# Side-chain changes in a nanobody designed against Selenoprotein W

The target is Selenoprotein W from Nitzschia inconspicua.

Target sequence: MTKLKVQVQYCGYGKYYRGLKKWLEEQPDLADQIEIEGVEDRGVTGNFEIRIGPDRKLIHSKRTRGQGRAESTQERAVIAELIQDYIDENQ

Starting nanobody, numbered sequentially rather than by an antibody scheme: EVQLVESGGGLVQPGGSLRLSCAASGGISSSVRVGWFRQAPGKEREFVAAIYPSAGYTAYADSVKGRFTISADNSKNTAYLQMNSLKPEDTAVYYCAKRMFGSGTDWGQGTLVTVSS

Here is the predicted structure of the unmutated complex.
Amino acid sequence: MTKLKVQVQYCGYGKYYRGLKKWLEEQPDLADQIEIEGVEDRGVTGNFEIRIGPDRKLIHSKRTRGQGRAESTQERAVIAELIQDYIDENQ
Amino acid sequence: EVQLVESGGGLVQPGGSLRLSCAASGGISSSVRVGWFRQAPGKEREFVAAIYPSAGYTAYADSVKGRFTISADNSKNTAYLQMNSLKPEDTAVYYCAKRMFGSGTDWGQGTLVTVSS
Repeated sequence: MTKLKVQVQYCGYGKYYRGLKKWLEEQPDLADQIEIEGVEDRGVTGNFEIRIGPDRKLIHSKRTRGQGRAESTQERAVIAELIQDYIDENQ
Repeated sequence: EVQLVESGGGLVQPGGSLRLSCAASGGISSSVRVGWFRQAPGKEREFVAAIYPSAGYTAYADSVKGRFTISADNSKNTAYLQMNSLKPEDTAVYYCAKRMFGSGTDWGQGTLVTVSS
């Protein structure tokens, strides 16, 4: 099985995207299971949106859910929990 | 092979408190994560809280931040979820989940929490 695709769509938040990517890749229970891709929007959109899997399930949204830019360990851990839950459900 | 036994659920009035326990055969000190999820009738399972024993941090869903506290006692192989200021929206079956490096997730059977007048 190939790695689970995790897409981070962002506007001007490349620093936060890179920080989240590094943190997720350092997690021993995720690193070998996921592939993280950044997609930077053209223009000012306010997005920091994370979708996973072939069905592109939205697990984090700054624009539609009022969530942050994944800069705290707490936010990052929640994202990791949702990724792992997706993996568990789709085995 | 691994058993997780949740306890502490019950009926409580809004504003009340409950403490859930998750006793894990095989212990919790070697786990990469011990956490709580919940599922209300007709809704998807949602993340509540997790503790990462080796990394030394905790995580909480936004809906429970400031009201719930997760902790662990390695000597008793038990994780706890202290739930304060309970609301009707907290009504759900609460599941304990344990994950070890290189393994899948072990789930408990669930304990029902009902918050109602």

All structures and binding changes here are computed rather than measured, and come from a model that assesses predicted interfaces.

## Round 1: Tyr57 to Asp, Thr105 to Ile

The starting nanobody is the first template, the design to be changed and compared against. Its Tyr57 in CDR2, which rests against target Thr73, becomes Asp, and Thr105 in CDR3, which hydrogen-bonds to target Asp88, becomes Ile. The variant is predicted to bind far more weakly than the template. It cannot be placed reliably on the target, so its contacts are unknown. Lost ring packing or the lost hydroxyl could be responsible.

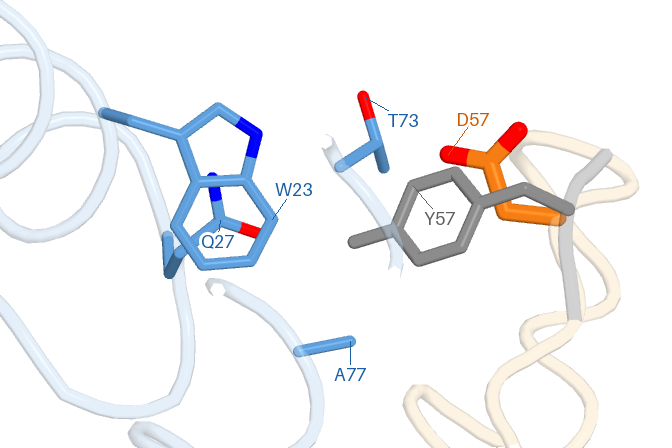
Tyr57 to Asp is overlaid on the template's pose, with the old side chain gray, the new one orange, and target Trp23, Gln27, Thr73 and Ala77 blue. Dashes in these pictures mark polar contacts in a single prediction; only those that persist from model to model count as bonds in the text.

## Round 2: Tyr52 to Leu

Binder Tyr52 in CDR2, which lies against target Ala77 and hydrogen-bonds to target Glu81, becomes Leu. With Leu in place, the binder is expected to bind worse, and the template stays. No dependable complex emerges. Leu presumably gives up the ring and hydroxyl contacts without supplying a substitute.

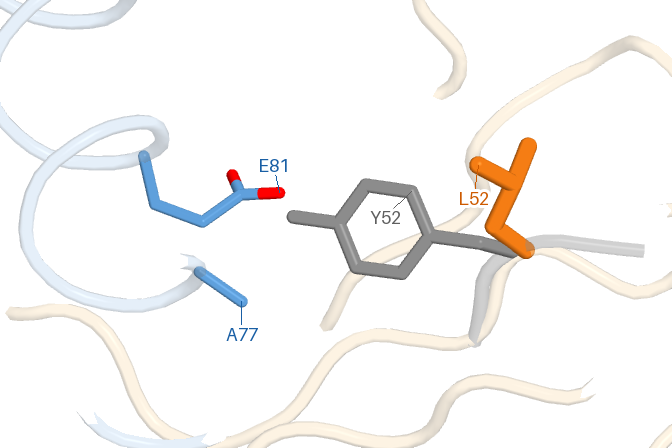
Tyr52 to Leu is shown in the template's pose beside target Ala77 and Glu81.

## Round 3: Tyr57 to Ile

Binder Tyr57 becomes Ile, exchanging the ring that meets target Thr73 for a branched aliphatic group. According to the prediction, this makes the binder worse at holding the target, and the change is dropped. The binding geometry is uncertain, but in this template the shorter side chain may fail to reproduce the ring's packing.

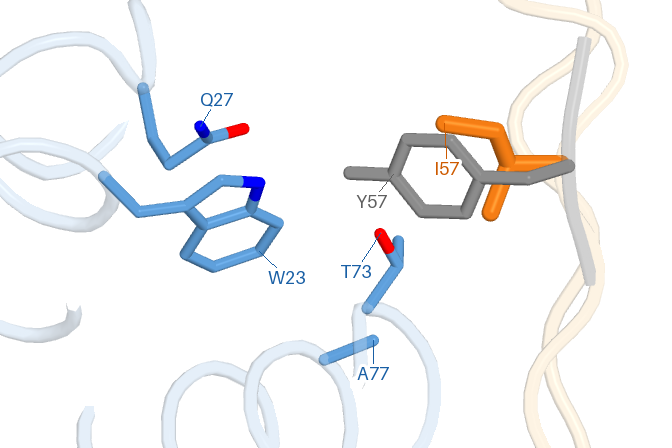
Tyr57 to Ile is overlaid on the template near target Trp23, Gln27, Thr73 and Ala77.

## Round 4: Arg99 to Lys, Thr105 to Asp

Binder Arg99 in CDR3, which forms a salt bridge with target Asp29 and touches target Gln84, becomes Lys. Binder Thr105, the hydrogen-bond partner of target Asp88, becomes Asp. In the model, the pair weakens the binder's grip and is discarded. No trustworthy pose results. Asp may repel target Asp88, while Lys keeps the charge but lacks arginine's broad hydrogen-bonding tip.

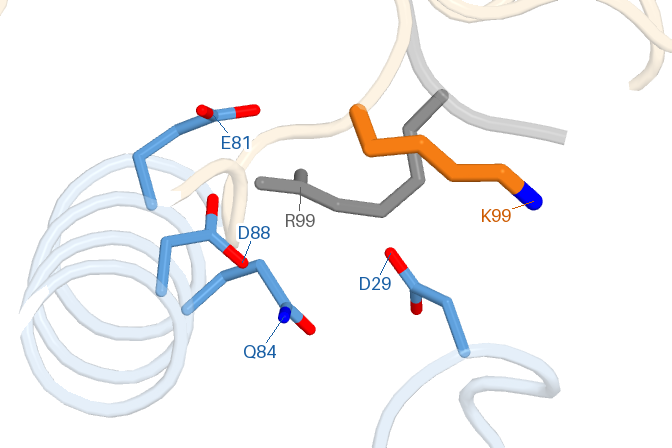
Arg99 to Lys is shown in the template's pose among target Asp29, Glu81, Gln84 and Asp88.

## Round 5: Ile28 to Leu, Thr105 to Ser

Binder Ile28 in CDR1, which has no consistent target contact, becomes Leu, and Thr105, bonded to target Asp88, becomes Ser. The variant is expected to show weaker binding than the template and is set aside. Its placement is unresolved. Ser retains a hydroxyl, so the cost may lie in threonine's missing methyl group or in an altered CDR1 shape.

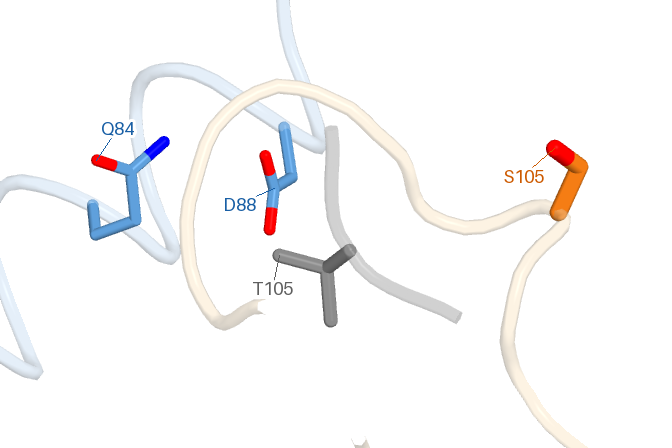
Thr105 to Ser is overlaid on the template beside target Gln84 and Asp88.

## Round 6: Thr58 to Ser, Arg99 to Lys

Binder Thr58 in CDR2, which grazes target Gln74, becomes Ser, and Arg99, which engages target Asp29 and Gln84, becomes Lys. With both in place, the binder is predicted to bind worse, so the template stands. No contacts can be assigned. A second loss involving Lys suggests that positive charge alone is insufficient, although neither round isolates it.

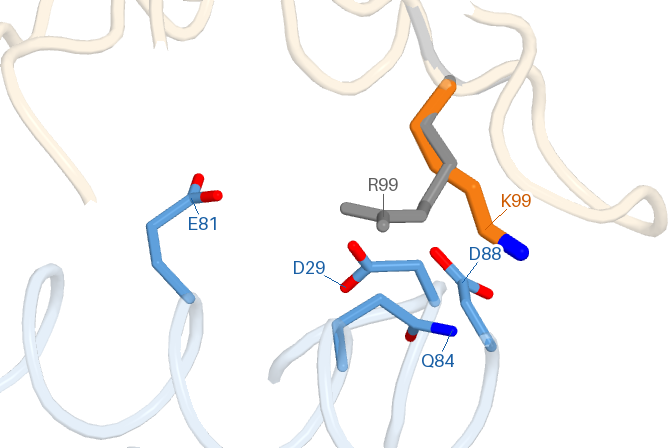
Arg99 to Lys is overlaid on the template near target Asp29, Glu81, Gln84 and Asp88.

## Round 7: Phe101 to Ser

Binder Phe101 in CDR3, which leans on target Pro28, becomes Ser. According to the prediction, the binder is about as good at holding the target as before, and the template is retained. Ser only brushes target Asp29, which suggests that the aromatic contact contributes little overall.

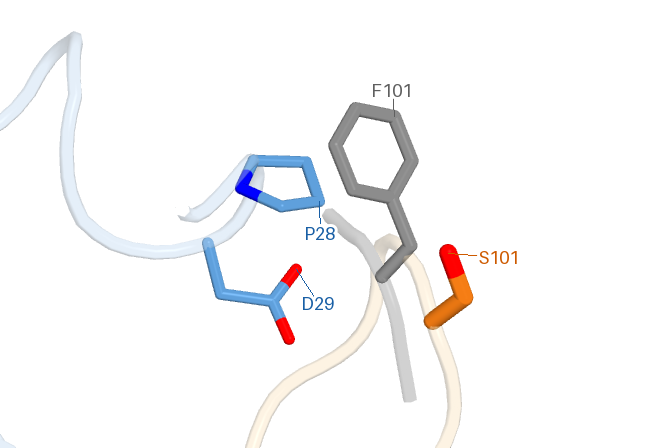
Phe101 to Ser is shown with target Pro28 and Asp29.

## Round 8: Val32 to Asn, Thr58 to Val

Binder Val32 in CDR1 becomes Asn and Thr58 becomes Val. The old residues lightly touch target Asp29 and Gln74, respectively. In the model, these changes loosen the binder's hold, and neither is kept. The variant has no reliable pose, and such marginal original contacts do not explain the loss.

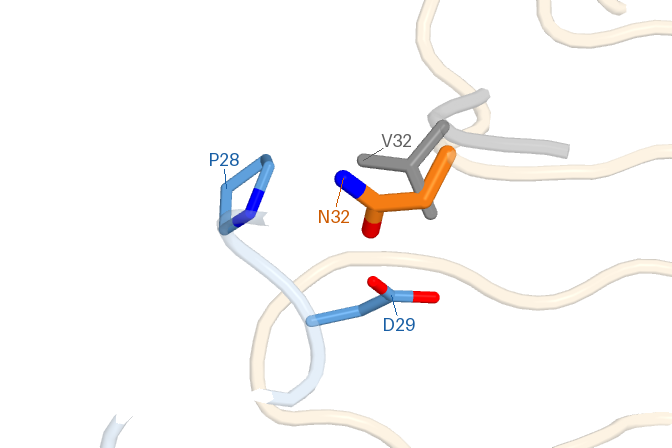
Val32 to Asn is shown in the template's pose beside target Pro28 and Asp29.

## Round 9: Tyr52 to Phe, Arg99 to Lys

Binder Tyr52, which contacts target Ala77 and Glu81, becomes Phe, while Arg99, which contacts target Asp29 and Gln84, becomes Lys. The variant is predicted to bind far more weakly than the template and is dropped. Its geometry is uncertain. Phe cannot hydrogen-bond to target Glu81 and Lys may pair less well with target Asp29, so two polar links may suffer together.

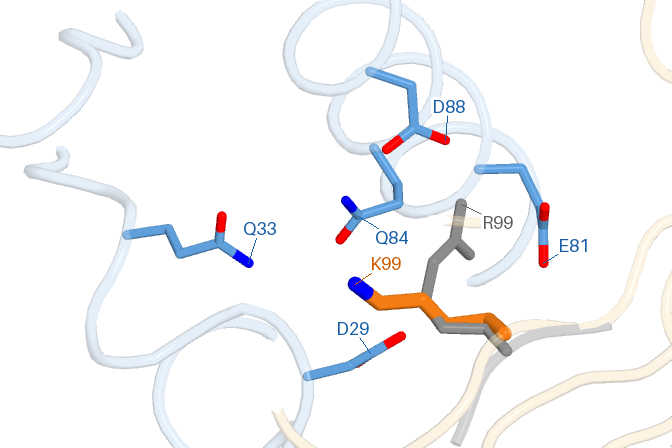
Arg99 to Lys is overlaid on the template among target Asp29, Gln33, Glu81, Gln84 and Asp88.

## Round 10: Tyr57 to Leu, Arg99 to Ser

Binder Tyr57, against target Thr73, becomes Leu, and Arg99, paired with target Asp29, becomes Ser. With these in place, the binder is expected to bind worse, leaving the template unchanged. The complex is poorly defined. Ser cannot form a salt bridge, which is a plausible cost, but Leu may also contribute.

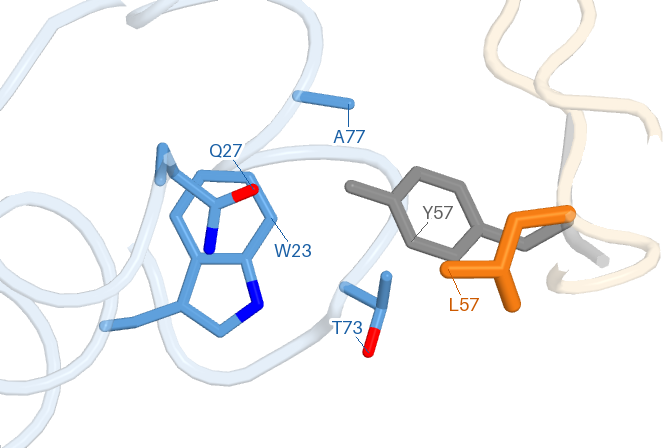
Tyr57 to Leu is shown in the template's pose near target Trp23, Gln27, Thr73 and Ala77.

## Round 11: Tyr52 to Met, Phe101 to Glu

Binder Tyr52, which meets target Ala77 and Glu81, becomes Met, and Phe101, on target Pro28, becomes Glu. According to the prediction, the pair makes the binder far better at holding the target, and this variant becomes the template.

Met52 now lies against target Trp23, while Glu101 keeps the contact with target Pro28. Elsewhere, binder Val32 also reaches that proline, and binder Arg33 gains a salt bridge to target Asp29 and packing against target Ala80. Binder Arg99 loses its salt bridge to target Asp29, and Thr105 its hydrogen bond to target Asp88. Methionine's flexible, sulfur-containing chain suits an aromatic partner and may let the interface settle differently, but neither change can be credited alone.

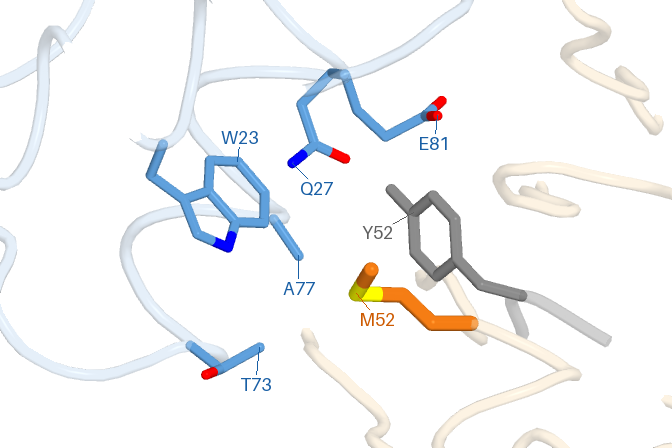
Tyr52 to Met is shown with target Trp23, Gln27, Thr73, Ala77 and Glu81.

## Round 12: Tyr57 to Ile

Binder Tyr57, still against target Thr73, becomes Ile, this time alongside Met52 and Glu101. In the model, the change tightens the binder's grip, and it joins the template. Ile contacts both Thr73 and Gln74 on the target helix. The same change is unfavorable in round 3, so its benefit probably depends on the rearranged interface, perhaps on nearby binder Met52.

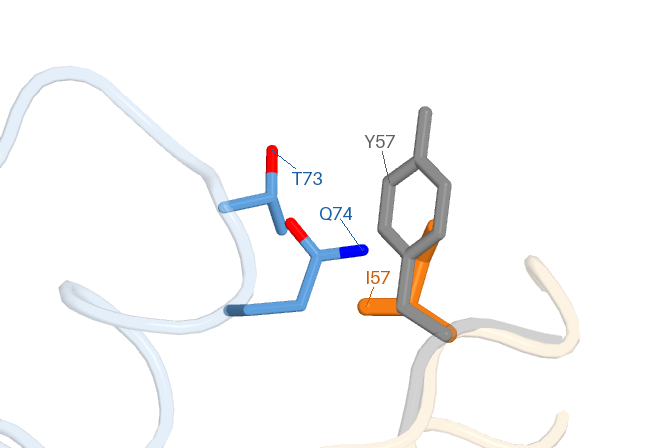
Tyr57 to Ile is shown beside target Thr73 and Gln74.

## Round 13: Arg99 to Thr, Glu101 to Ile

Binder Arg99, which now bridges to target Glu81 and Asp88 and touches target Asp29 and Gln84, becomes Thr. Binder Glu101, on target Pro28, becomes Ile. The variant is expected to show far weaker binding than the template and is discarded. It adopts a different pose, with Thr99 lacking any lasting contact and Ile101 against target Trp23 and Ala77. Lost salt bridges, a new hydrophobic group or both may drive the shift.

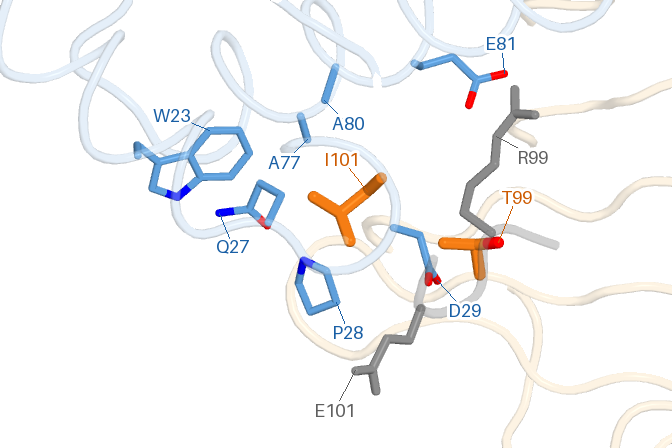
Arg99 to Thr and Glu101 to Ile are shown with target residues including Trp23, Pro28, Asp29, Ala77 and Glu81.

## Round 14: Ser103 to Thr

Binder Ser103 in CDR3, which sits against target loop residue Gln33, becomes Thr. With Thr in place, the binder is predicted to bind about equally well, and the template keeps Ser. Thr only skims target Gln33, so the extra methyl group apparently finds nothing useful to fill.

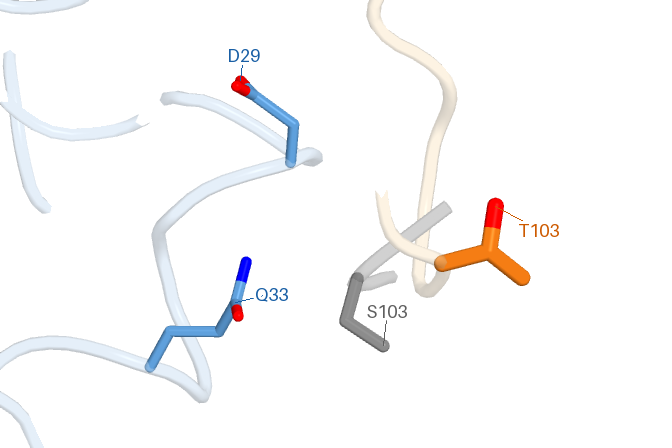
Ser103 to Thr is shown near target Asp29 and Gln33.

## Round 15: Thr105 to Ser

Binder Thr105, which in this template packs against target Asp88, becomes Ser. According to the prediction, this makes the binder far worse at holding the target, so Thr stays. The pose changes, and Ser makes no stable target contact. The two residues differ only by a methyl group, which may supply packing or help to set the shape of CDR3.

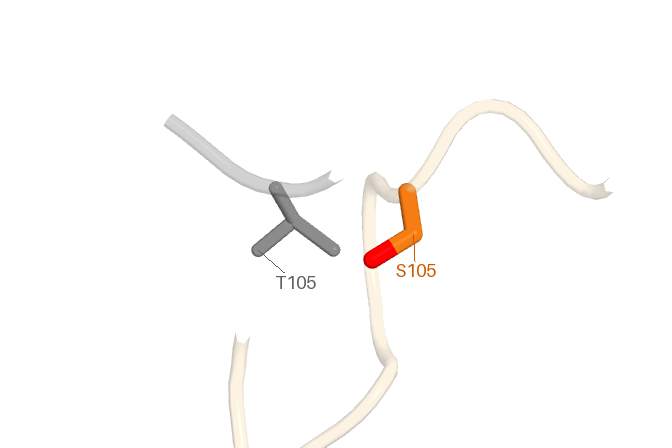
Thr105 to Ser is shown with the template laid onto the variant's pose and no target residue near enough to draw.

## Round 16: Arg33 to Glu

Binder Arg33 in CDR1, which forms salt bridges with target Asp29 and Glu81 and rests on target Ala80, becomes Glu. In the model, the change greatly weakens the binder's hold and is not kept. No credible pose is found. Reversing the charge between two target carboxylates probably turns attraction into repulsion.

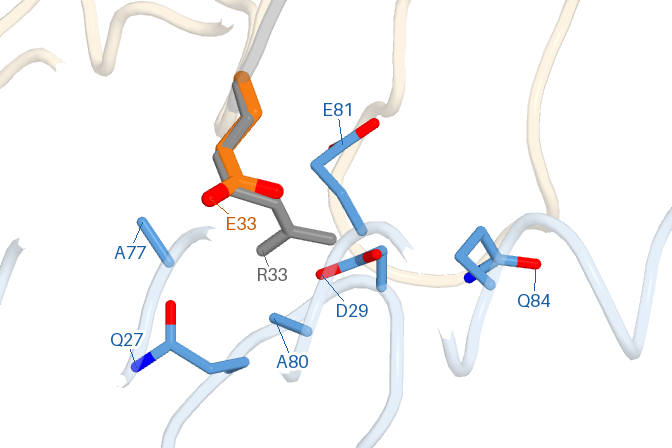
Arg33 to Glu is overlaid on the template among target residues including Asp29, Ala80 and Glu81.

## Round 17: Ala50 to Asp, Ala59 to Ser

In the binder's CDR2, Ala50, which just reaches target Glu81, becomes Asp, and Ala59, against target Gln74, becomes Ser. The variant is predicted to bind far more weakly than the template and is dropped. Its contacts are unresolved. A new carboxylate beside target Glu81 is a plausible cause, though the effect of Ser cannot be separated from it.

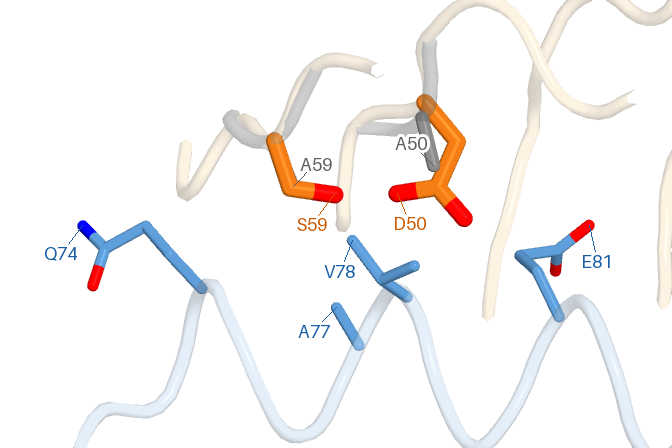
Ala50 to Asp and Ala59 to Ser are shown in the template's pose near target Gln74, Ala77, Val78 and Glu81.

## Round 18: Arg33 to Leu, Ile57 to Asp

Binder Arg33, paired with target Asp29 and Glu81, becomes Leu, and Ile57, against target Thr73 and Gln74, becomes Asp. With both in place, the binder is expected to bind far worse, and the template stands. The variant cannot be positioned with confidence. Leu cannot form salt bridges and Asp puts a charge at a packing site, so either may contribute.

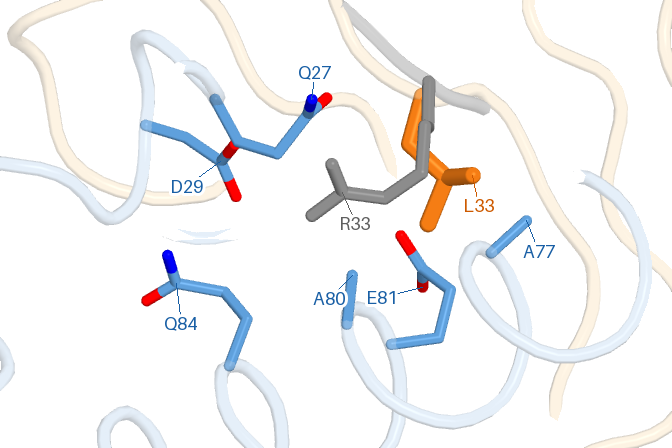
Arg33 to Leu is overlaid on the template among target residues including Asp29, Ala80 and Glu81.

## Final design and target preferences

The best design comes from round 12 and carries Tyr52 to Met, Tyr57 to Ile and Phe101 to Glu. It is predicted to bind far better than the starting nanobody, and its interface is modelled with confidence.

Final sequence: EVQLVESGGGLVQPGGSLRLSCAASGGISSSVRVGWFRQAPGKEREFVAAIMPSAGITAYADSVKGRFTISADNSKNTAYLQMNSLKPEDTAVYYCAKRMEGSGTDWGQGTLVTVSS

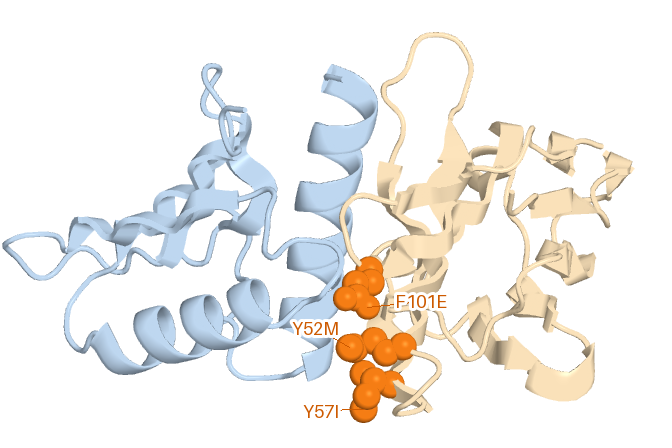
The final complex is shown with the target pale blue, the binder pale orange and the side chains that differ from the start as orange spheres.

The predictions favor a binder that meets this acidic, largely helical surface with arginines. Binder Arg33 pairs with target Asp29 and Glu81, and binder Arg99 with target Glu81 and Asp88, although Arg99 is only ever changed alongside another residue. The nanobody framework adds contacts that no round tests: Arg45 pairs with target Asp85 and Glu89, Glu44 with target Lys57, and aromatic Phe37, Phe47 and Trp107 line the target helix from Val78 to Asp88.

Around these charges, the model favors flexible Met52 against target Trp23, introduced together with Glu101, and, in that setting, branched Ile57 against target Thr73 and Gln74. It strongly prefers Thr over Ser at binder position 105, beside target Asp88. Binder positions 101 and 103 appear more tolerant, accepting Ser and Thr, respectively, in the templates tested.

The predictions argue against replacing binder Arg33 or Arg99, and against acidic side chains at binder positions 33, 50, 57 and 105, though only the acid at 33 is tested alone. They also caution against assuming that a conservative change is harmless, or that a result in one template holds in the next.